Target sequence, from a cotton (Gossypium) bZIP domain-containing protein: MEEEKMNLRLDMDVQKLKTKKLRKGKNKAEGDSDSLKIDYKRLRCSMKATGLGKTSEQWCQEIQEEKIKADRLERKFQYRNRNSVMELRVSLDKIEQMKRRVEELEVALQNCEMRIELLEASKERQKE

Starting minibinder sequence: MKTKLEKAREKAMKELIKELKPLQKAAKKLHEKVKKVGIDEDNPAVAEILEEASKLIKEINAIL

In silico complex, binder last:
């Protein structure tokens, strides 16, 4: 039981660090450091408690609450990321469309070059 | 921070510009040659190529 309480506490600490890491790596424009300060205070309180007064059920409940917080943050990130991905995909499709138009223009240019060579040959013949 | 998708768009756009600018130059050169061969025989297909290439370059620059 002592080892399981320590493992649950370590899992909670790891989950908090993962939440912190995800926020730092996602979007600096919205930079929100308030969650980091709250997590730090909670970590210090847990360390001071030193496993006293918390049952395995209380630790599991706290882990579940932190998982819910992490899930909410992940959904918010995925929603924002999906909109940006759709915009990038539309832009890529447009660029691909333009590439095909360039290929068509290259063929048309080659045809124009041939037509002009025929005109030059016809003009040379008339001079004679 | 740029994702894989953002890098792919930038690469595709740079490649498009690299191909489109020489095409515009070649169409411009060909247009001048058509004019020298015959004043009465303007080639509207070459003019259309030049116009479309210029539109694409402007469109790309607006996205950048």
């Amino acid at each position: 039981m002592e080892e399981e309480k320590m493992n649950l506490r370590l899992d909670m600490d790891v989950q908090k660090l993962k939440t912190k890491k995800l926020r730092k790596g996602k979007n600096k424009a919205e930079g929100d450091s308030d969650s980091l300060k709250i997590d730090y205070k909670r970590l210090r309180c847990s360390m001071k408690a030193t496993g006293l007064g918390k049952t395995s059920e209380q630790w599991c409940q706290e882990i579940q609450e932190e998982k819910i917080k992490a899930d909410r943050l992940e959904r918010k990130f995925q929603y924002r990321n999906r909109n940006s991905v759709m915009e990038l995909r539309v832009s890529l499709d447009k660029i691909e469309q333009m590439k095909r138009r360039v290929e068509e223009l290259e063929v048309a240019l080659q045809n124009c070059e041939m037509r002009i060579e025929l005109l030059e040959a016809s003009k040379e013949r008339q001079k004679e | 921070m740029k994702t894989k998708l953002e890098k792919a768009r930038e690469k595709a756009m740079k490649e498009l510009i690299k191909e489109l600018k020489p095409l515009q130059k070649a169409a411009k050169k060909l247009h001048e040659k058509v004019k020298k061969v015959g004043i009465d025989e303007d080639n509207p297909a070459v003019a259309e190529i030049l116009e479309e290439a210029s539109k694409l370059i402007k469109e790309i620059n607006a996205i950048l």

The site is a helical stretch of the target from Val85 to Lys123, where a stripe of hydrophobic side chains runs between charged ones. The binder has two helices, and the first makes most of the starting contacts. Since the binder is 64 residues long, any higher residue number belongs to the target. All structures and outcomes here are computed, and none has been checked by experiment.

## Design 1

L20I+L30F+A45D+I49V is predicted to destabilize the complex relative to the start. Phe30 adds Ile116 to leucine's contacts, while Asp45 meets Leu119 and Val49 reaches Cys112, Arg115 and Ile116. But the binder shifts, Ile20 only grazes Val102, and Lys33 trades its salt bridge with Glu120 for one with Glu117. The new contacts apparently fail to make up for the old ones.

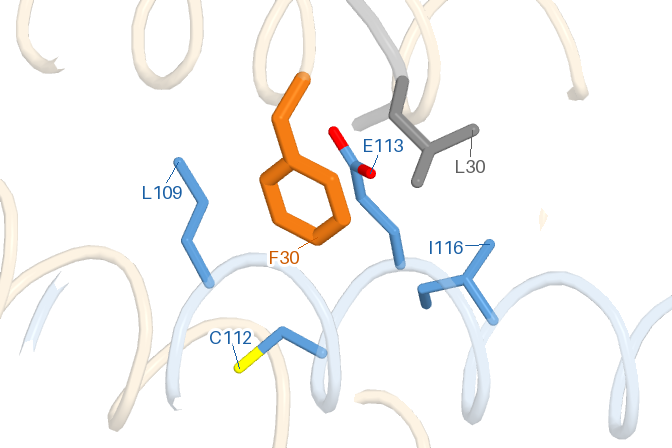
L30F beside target Leu109, Cys112, Glu113 and Ile116, with the old side chain gray, the new one orange and the target blue. Throughout, dashed lines are the polar contacts of just the one model drawn; a bond that most other predictions lack is treated as absent in the text.

## Design 2

L5F+R9M+E41D+V46L is also expected to destabilize the complex, and the binder has no reliable placement. Leu5 and Arg9 originally cover the Val85 to Leu92 end of the stripe. Positions 41 and 46 have no steady contacts, so the first two substitutions are the likelier culprits.

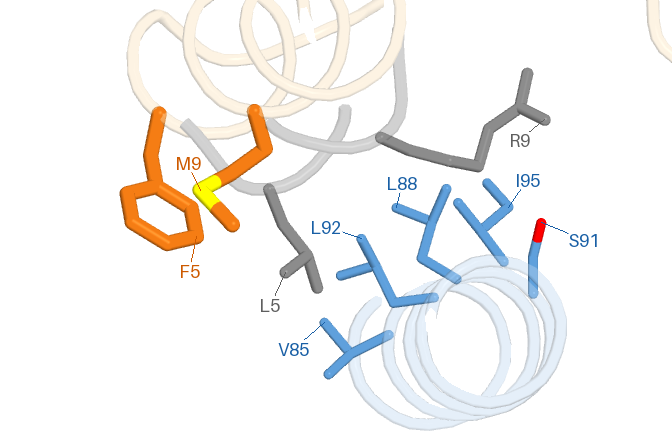
R9M and L5F overlaid on the earlier pose, near target Val85, Leu88, Ser91, Leu92 and Ile95.

## Design 3

L16M alone is predicted to destabilize the complex. Leu16 rests against Met98 and Lys99, whereas the methionine variant's position is uncertain. A compact, branched side chain may fill this spot better than a flexible one.

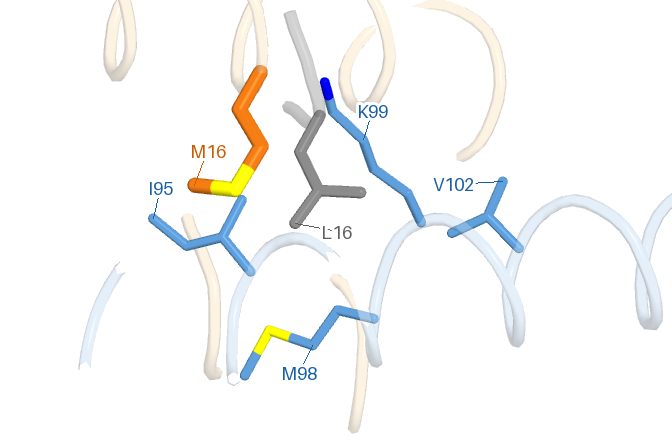
L16M on the earlier pose, with target Ile95, Met98, Lys99 and Val102.

## Design 4

With L23I, the predicted destabilization is large. Leu23 nestles among Leu105, Glu106 and Leu109, and its isomer leaves no convincing arrangement. Isoleucine branches closer to the backbone, so shape probably matters here as well as hydrophobicity.

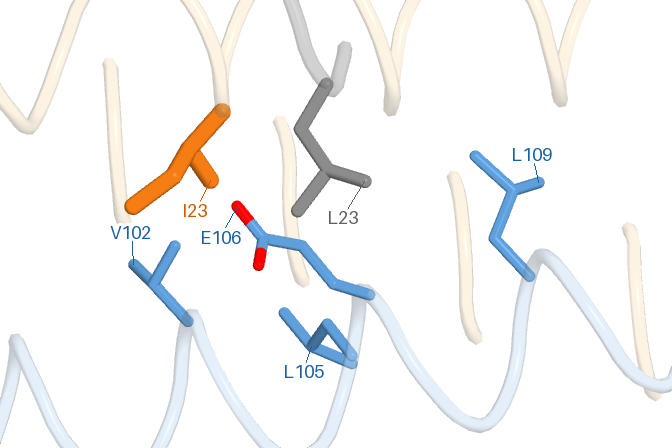
L23I on the earlier pose, facing target Val102, Leu105, Glu106 and Leu109.

## Design 5

K33R is predicted to stabilize the complex and becomes the running best. Arginine gives up lysine's contact with Ile116 but keeps the Glu120 salt bridge, and binder Lys36 gains a backbone hydrogen bond to Lys123. The broad guanidinium group may pair better with glutamate.

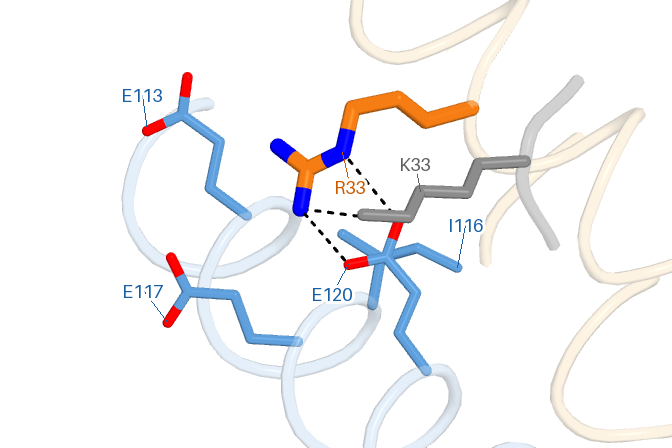
K33R near target Glu113, Ile116, Glu117 and Glu120.

## Design 6

The model expects T3A+V37E+E48L+I60H to destabilize the complex. The binder docks differently, with Leu48 and His60 near target Tyr40, Leu43 and Ala70, and position 3 still uninvolved. Glu37 loses valine's Ile116 contact and puts a negative charge beside Glu120, while Leu48 cannot keep the salt bridge to Arg115. Either could contribute.

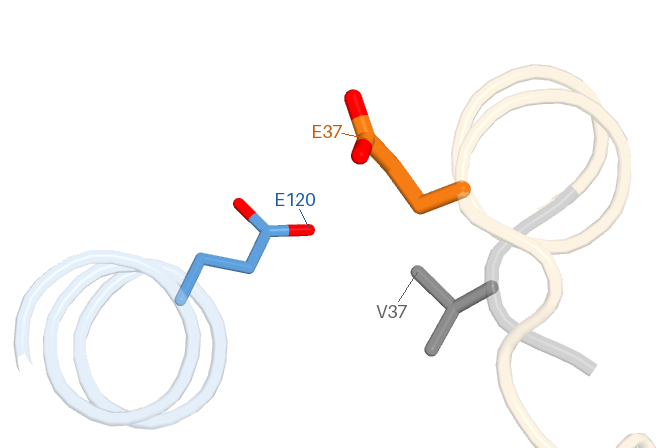
V37E next to target Glu120.

## Design 7

L16D+L30V+I39W+I63Y is predicted to destabilize the complex severely, and no dependable docking emerges. Asp16 brings charge to the Met98 patch, and Val30 shortens a side chain spanning Leu109 to Ile116. Bulky rings replace Ile63, which touches Met98, and the uninvolved Ile39. The blame cannot be divided.

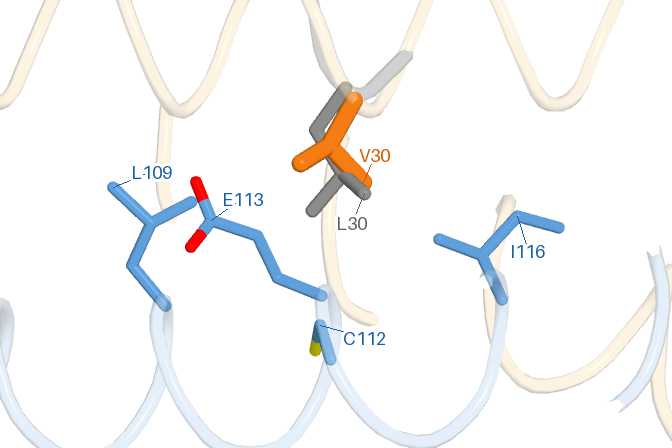
L30V on the earlier pose, opposite target Leu109, Cys112, Glu113 and Ile116.

## Design 8

For M13K+L56I, the prediction is a less stable complex. Ile56 keeps leucine's contacts with Leu105, Ala108 and Leu109. Lys13, however, only brushes Ile95, where methionine sat firmly, and the Lys36 hydrogen bond disappears. Weaker hydrophobic cover of Ile95 is a plausible cause.

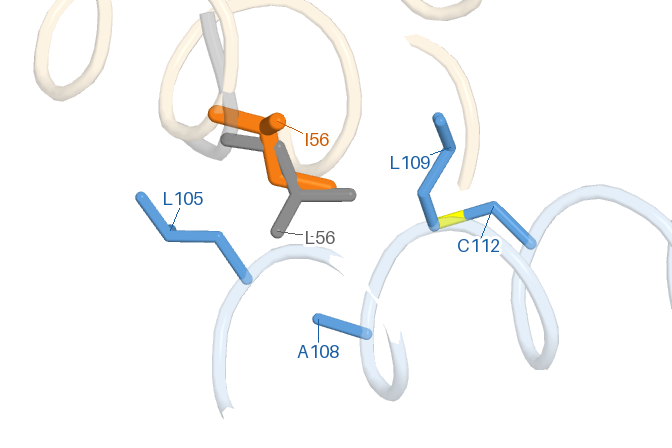
L56I with target Leu105, Ala108, Leu109 and Cys112.

## Design 9

M13K+E52Y+E59D+I63E is expected to destabilize the complex greatly, leaving its geometry unresolved. Charges replace the hydrophobic partners of Ile95 and Met98, a ring replaces Glu52 beside Cys112, and Asp59 shortens the side chain bridging to Arg101. Several of these could be costly.

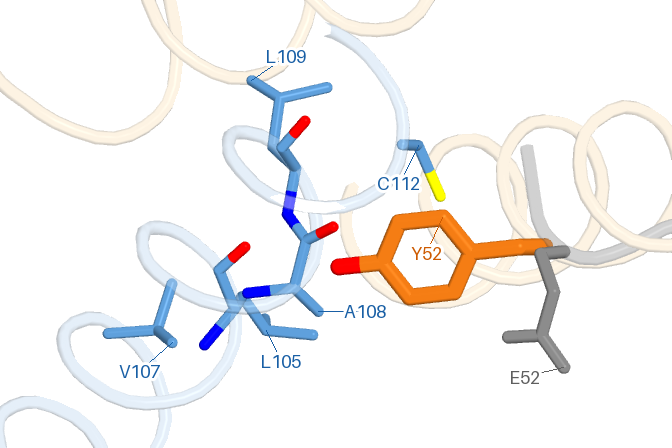
E52Y on the earlier pose, near target Leu105, Val107, Ala108, Leu109 and Cys112.

## Design 10

Strong destabilization is predicted for A26S+R33D, with no trustworthy placement. Serine is a modest change from Ala26, which skims Leu109 and Glu113. Asp33 seems the larger problem, since it would turn attraction to Glu120 into repulsion.

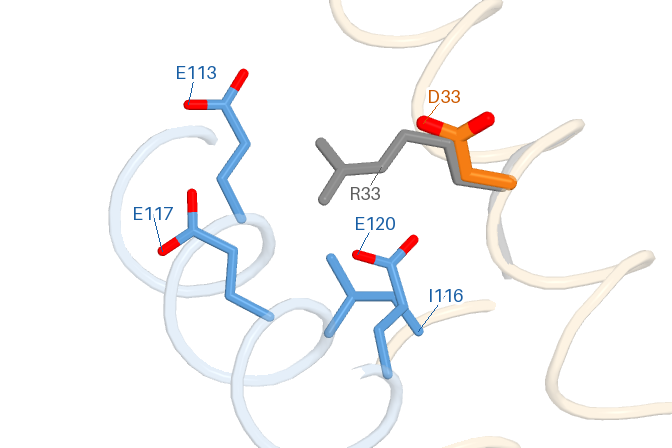
R33D on the earlier pose, amid target Glu113, Ile116, Glu117 and Glu120.

## Design 11

E15D+I63A leaves predicted stability about the same, and the running best stands. The shorter side chains lose the Lys99 salt bridge and the Met98 contact, respectively, and the binder shifts. Both interactions seem dispensable here, though the contacts do not show why.

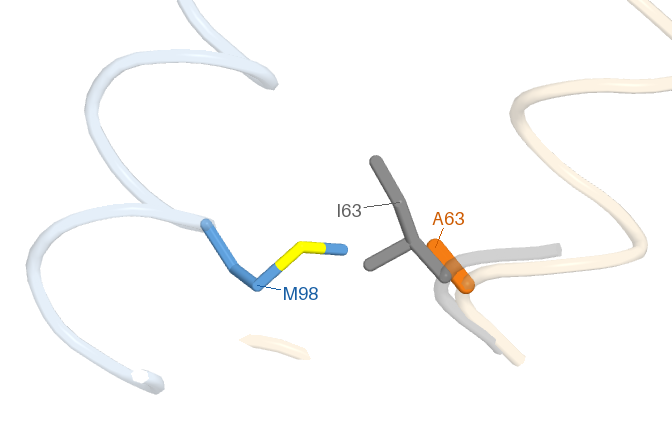
I63A beside target Met98.

## Design 12

L56D+I63L is predicted to destabilize the complex. Leu63 preserves the Met98 contact, but Asp56 loses Ala108 and holds a charge against Leu105 and Leu109. The cost of shielding that charge from water may outweigh the salt bridges the shifted binder gains with Glu113 and Arg115.

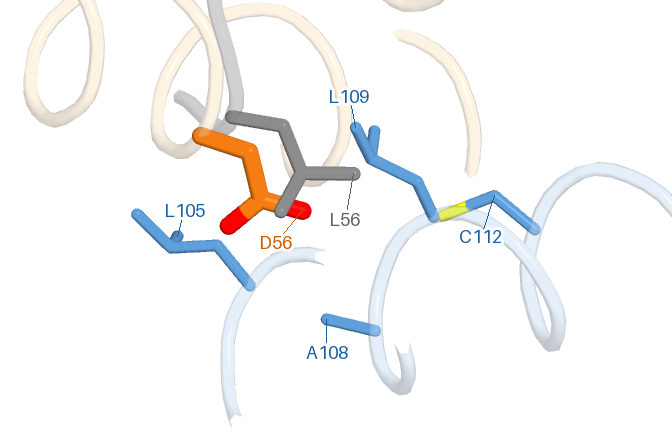
L56D among target Leu105, Ala108, Leu109 and Cys112.

## Design 13

By itself, A26K is predicted to destabilize the complex sharply. Alanine lies lightly against Leu109 and Glu113, and lysine might seem a good partner for the glutamate, yet the binder finds no clear position. The long side chain may not fit this particular arrangement.

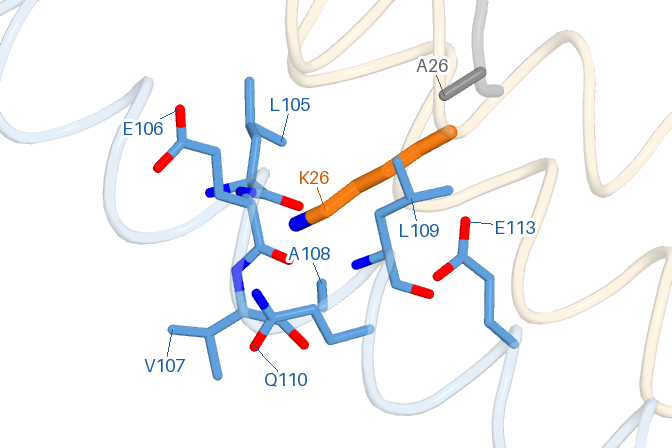
A26K on the earlier pose, opposite target Leu105 through Gln110 and Glu113.

## Design 14

M1S+L56I has little effect on predicted stability and is not kept. Position 1 has no steady contact before or after, and Ile56 again retains leucine's partners. This points toward M13K as the liability in design 8.

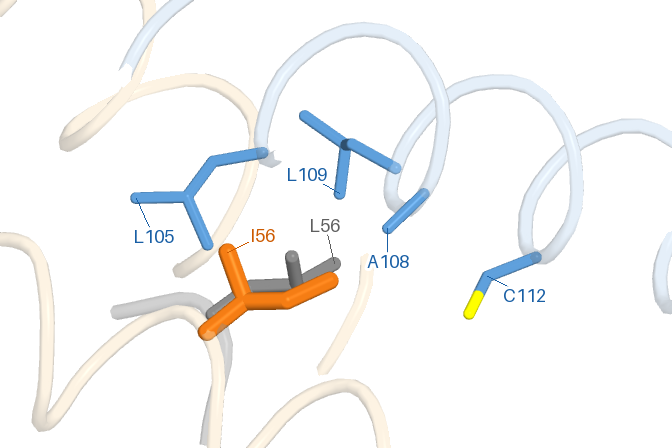
L56I against target Leu105, Ala108, Leu109 and Cys112.

## Design 15

A12S+D42L+L56I+I60V is predicted to stabilize the complex, giving a new running best. Ser12 hydrogen-bonds to Glu96 and Lys99, where alanine made only glancing contacts. Leu42 covers Arg115, Ile116 and Leu119, whereas aspartate had no steady partner.

The binder also shifts. Position 56 moves from the Leu105 patch to Met98, Arg101 and Val102, and position 60 moves from the edge of Leu105 to Met98. The Glu48 salt bridge and Lys36 hydrogen bond are lost. Fuller coverage of the stripe may explain the gain, but no single substitution can be credited.

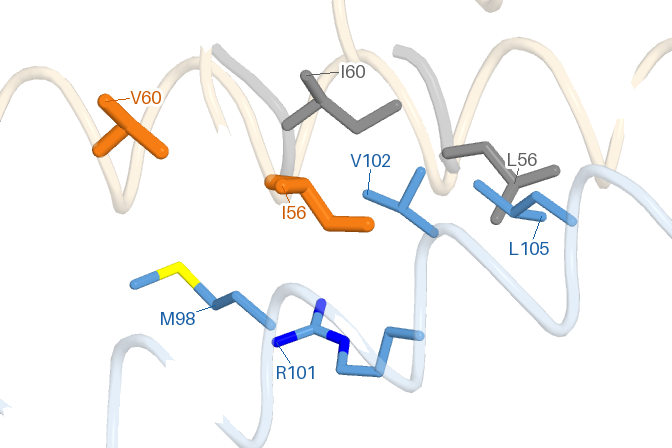
L56I and I60V near target Met98, Arg101, Val102 and Leu105.

## Design 16

Adding E19M+A53L is expected to stabilize the complex further, and both are carried forward. Glu19 sat close to the like-charged Glu106, while Met19 lies along Lys99, Val102 and Glu103. Leu53 presses against Leu105, which alanine hardly reached. Relieved repulsion and added hydrophobic contact may both help.

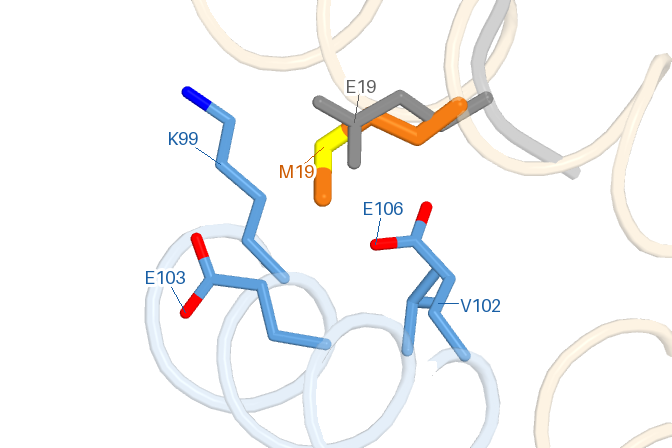
E19M with target Lys99, Val102, Glu103 and Glu106.

## Design 17

On this running best, A26K leaves predicted stability essentially unchanged and is not adopted. Lysine touches Leu109, as alanine does. The contrast with design 13 suggests that the intervening substitutions make the interface more tolerant here.

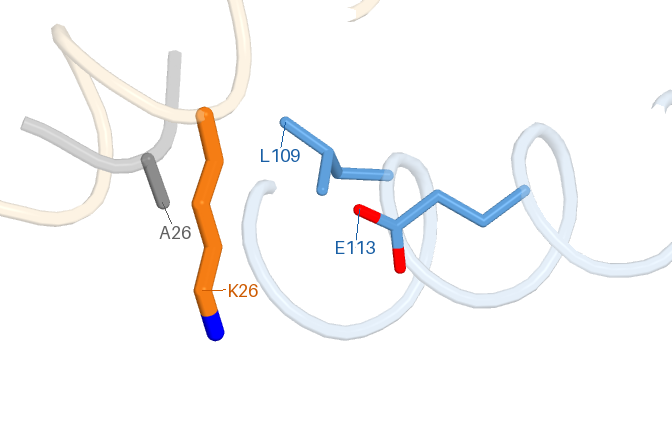
A26K beside target Leu109 and Glu113.

## Design 18

A8P+L64V is predicted to destabilize the complex. Pro8 grazes Leu92 just as alanine does, but proline lacks a backbone NH and may strain the first helix. The shorter Val64 loses leucine's contacts with target Val14 and Lys18, and binder Ile63 lets go of Ile95.

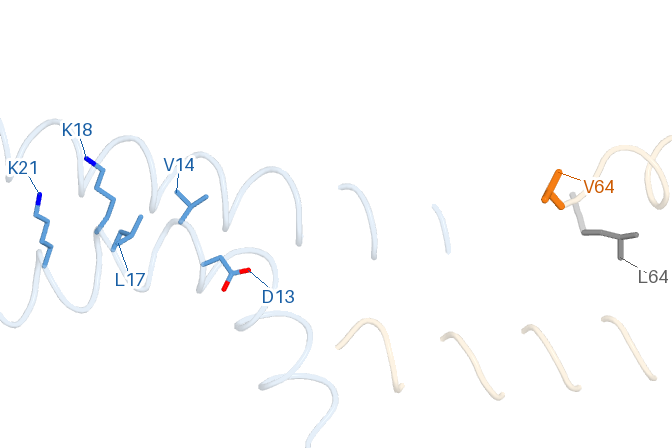
L64V near target Asp13, Val14, Leu17, Lys18 and Lys21.

## What the target wants

Design 16 is the overall best. It carries A12S+E19M+K33R+D42L+A53L+L56I+I60V and is predicted to form a far more stable complex than the start, with a confidently modelled interface.

Final sequence: MKTKLEKAREKSMKELIKMLKPLQKAAKKLHERVKKVGIDELNPAVAEILEELSKIIKEVNAIL

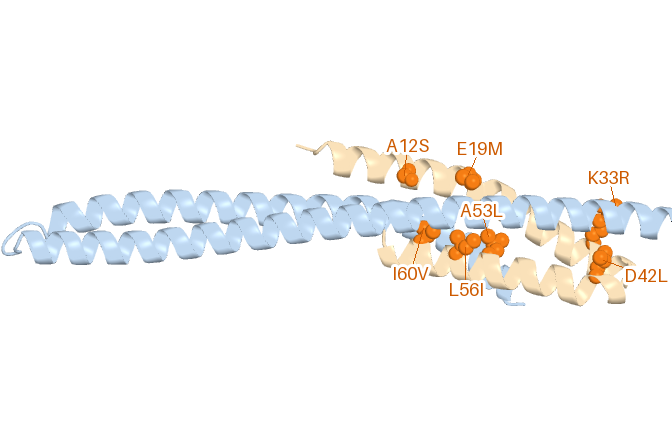
The final complex, with the target pale blue, the binder pale orange and the substituted side chains as orange spheres.

The predictions favor hydrophobic cover of the target's stripe by both binder helices. On the first, Leu5, Met13, Leu16, Met19, Leu20, Leu23 and Leu30 track it from Val85 to Ile116, and single substitutions show a preference for leucine over methionine at 16 and over isoleucine at 23. On the second, Leu42, Leu53, Ile56 and Val60 add nonpolar contacts from Leu119 back to Met98.

Polar side chains fare best along the edges, with arginine at 33 facing Glu120, serine at 12 near Glu96 and Lys99, and glutamates at 52 and 59 pairing with Arg101. The predictions argue against charges at binder positions 13, 16 and 56, acids facing Glu106 or Glu120, and proline in the first helix, although these warnings all come from combined substitutions. Alanine suffices at 26, where tolerance for lysine depends on the rest of the binder.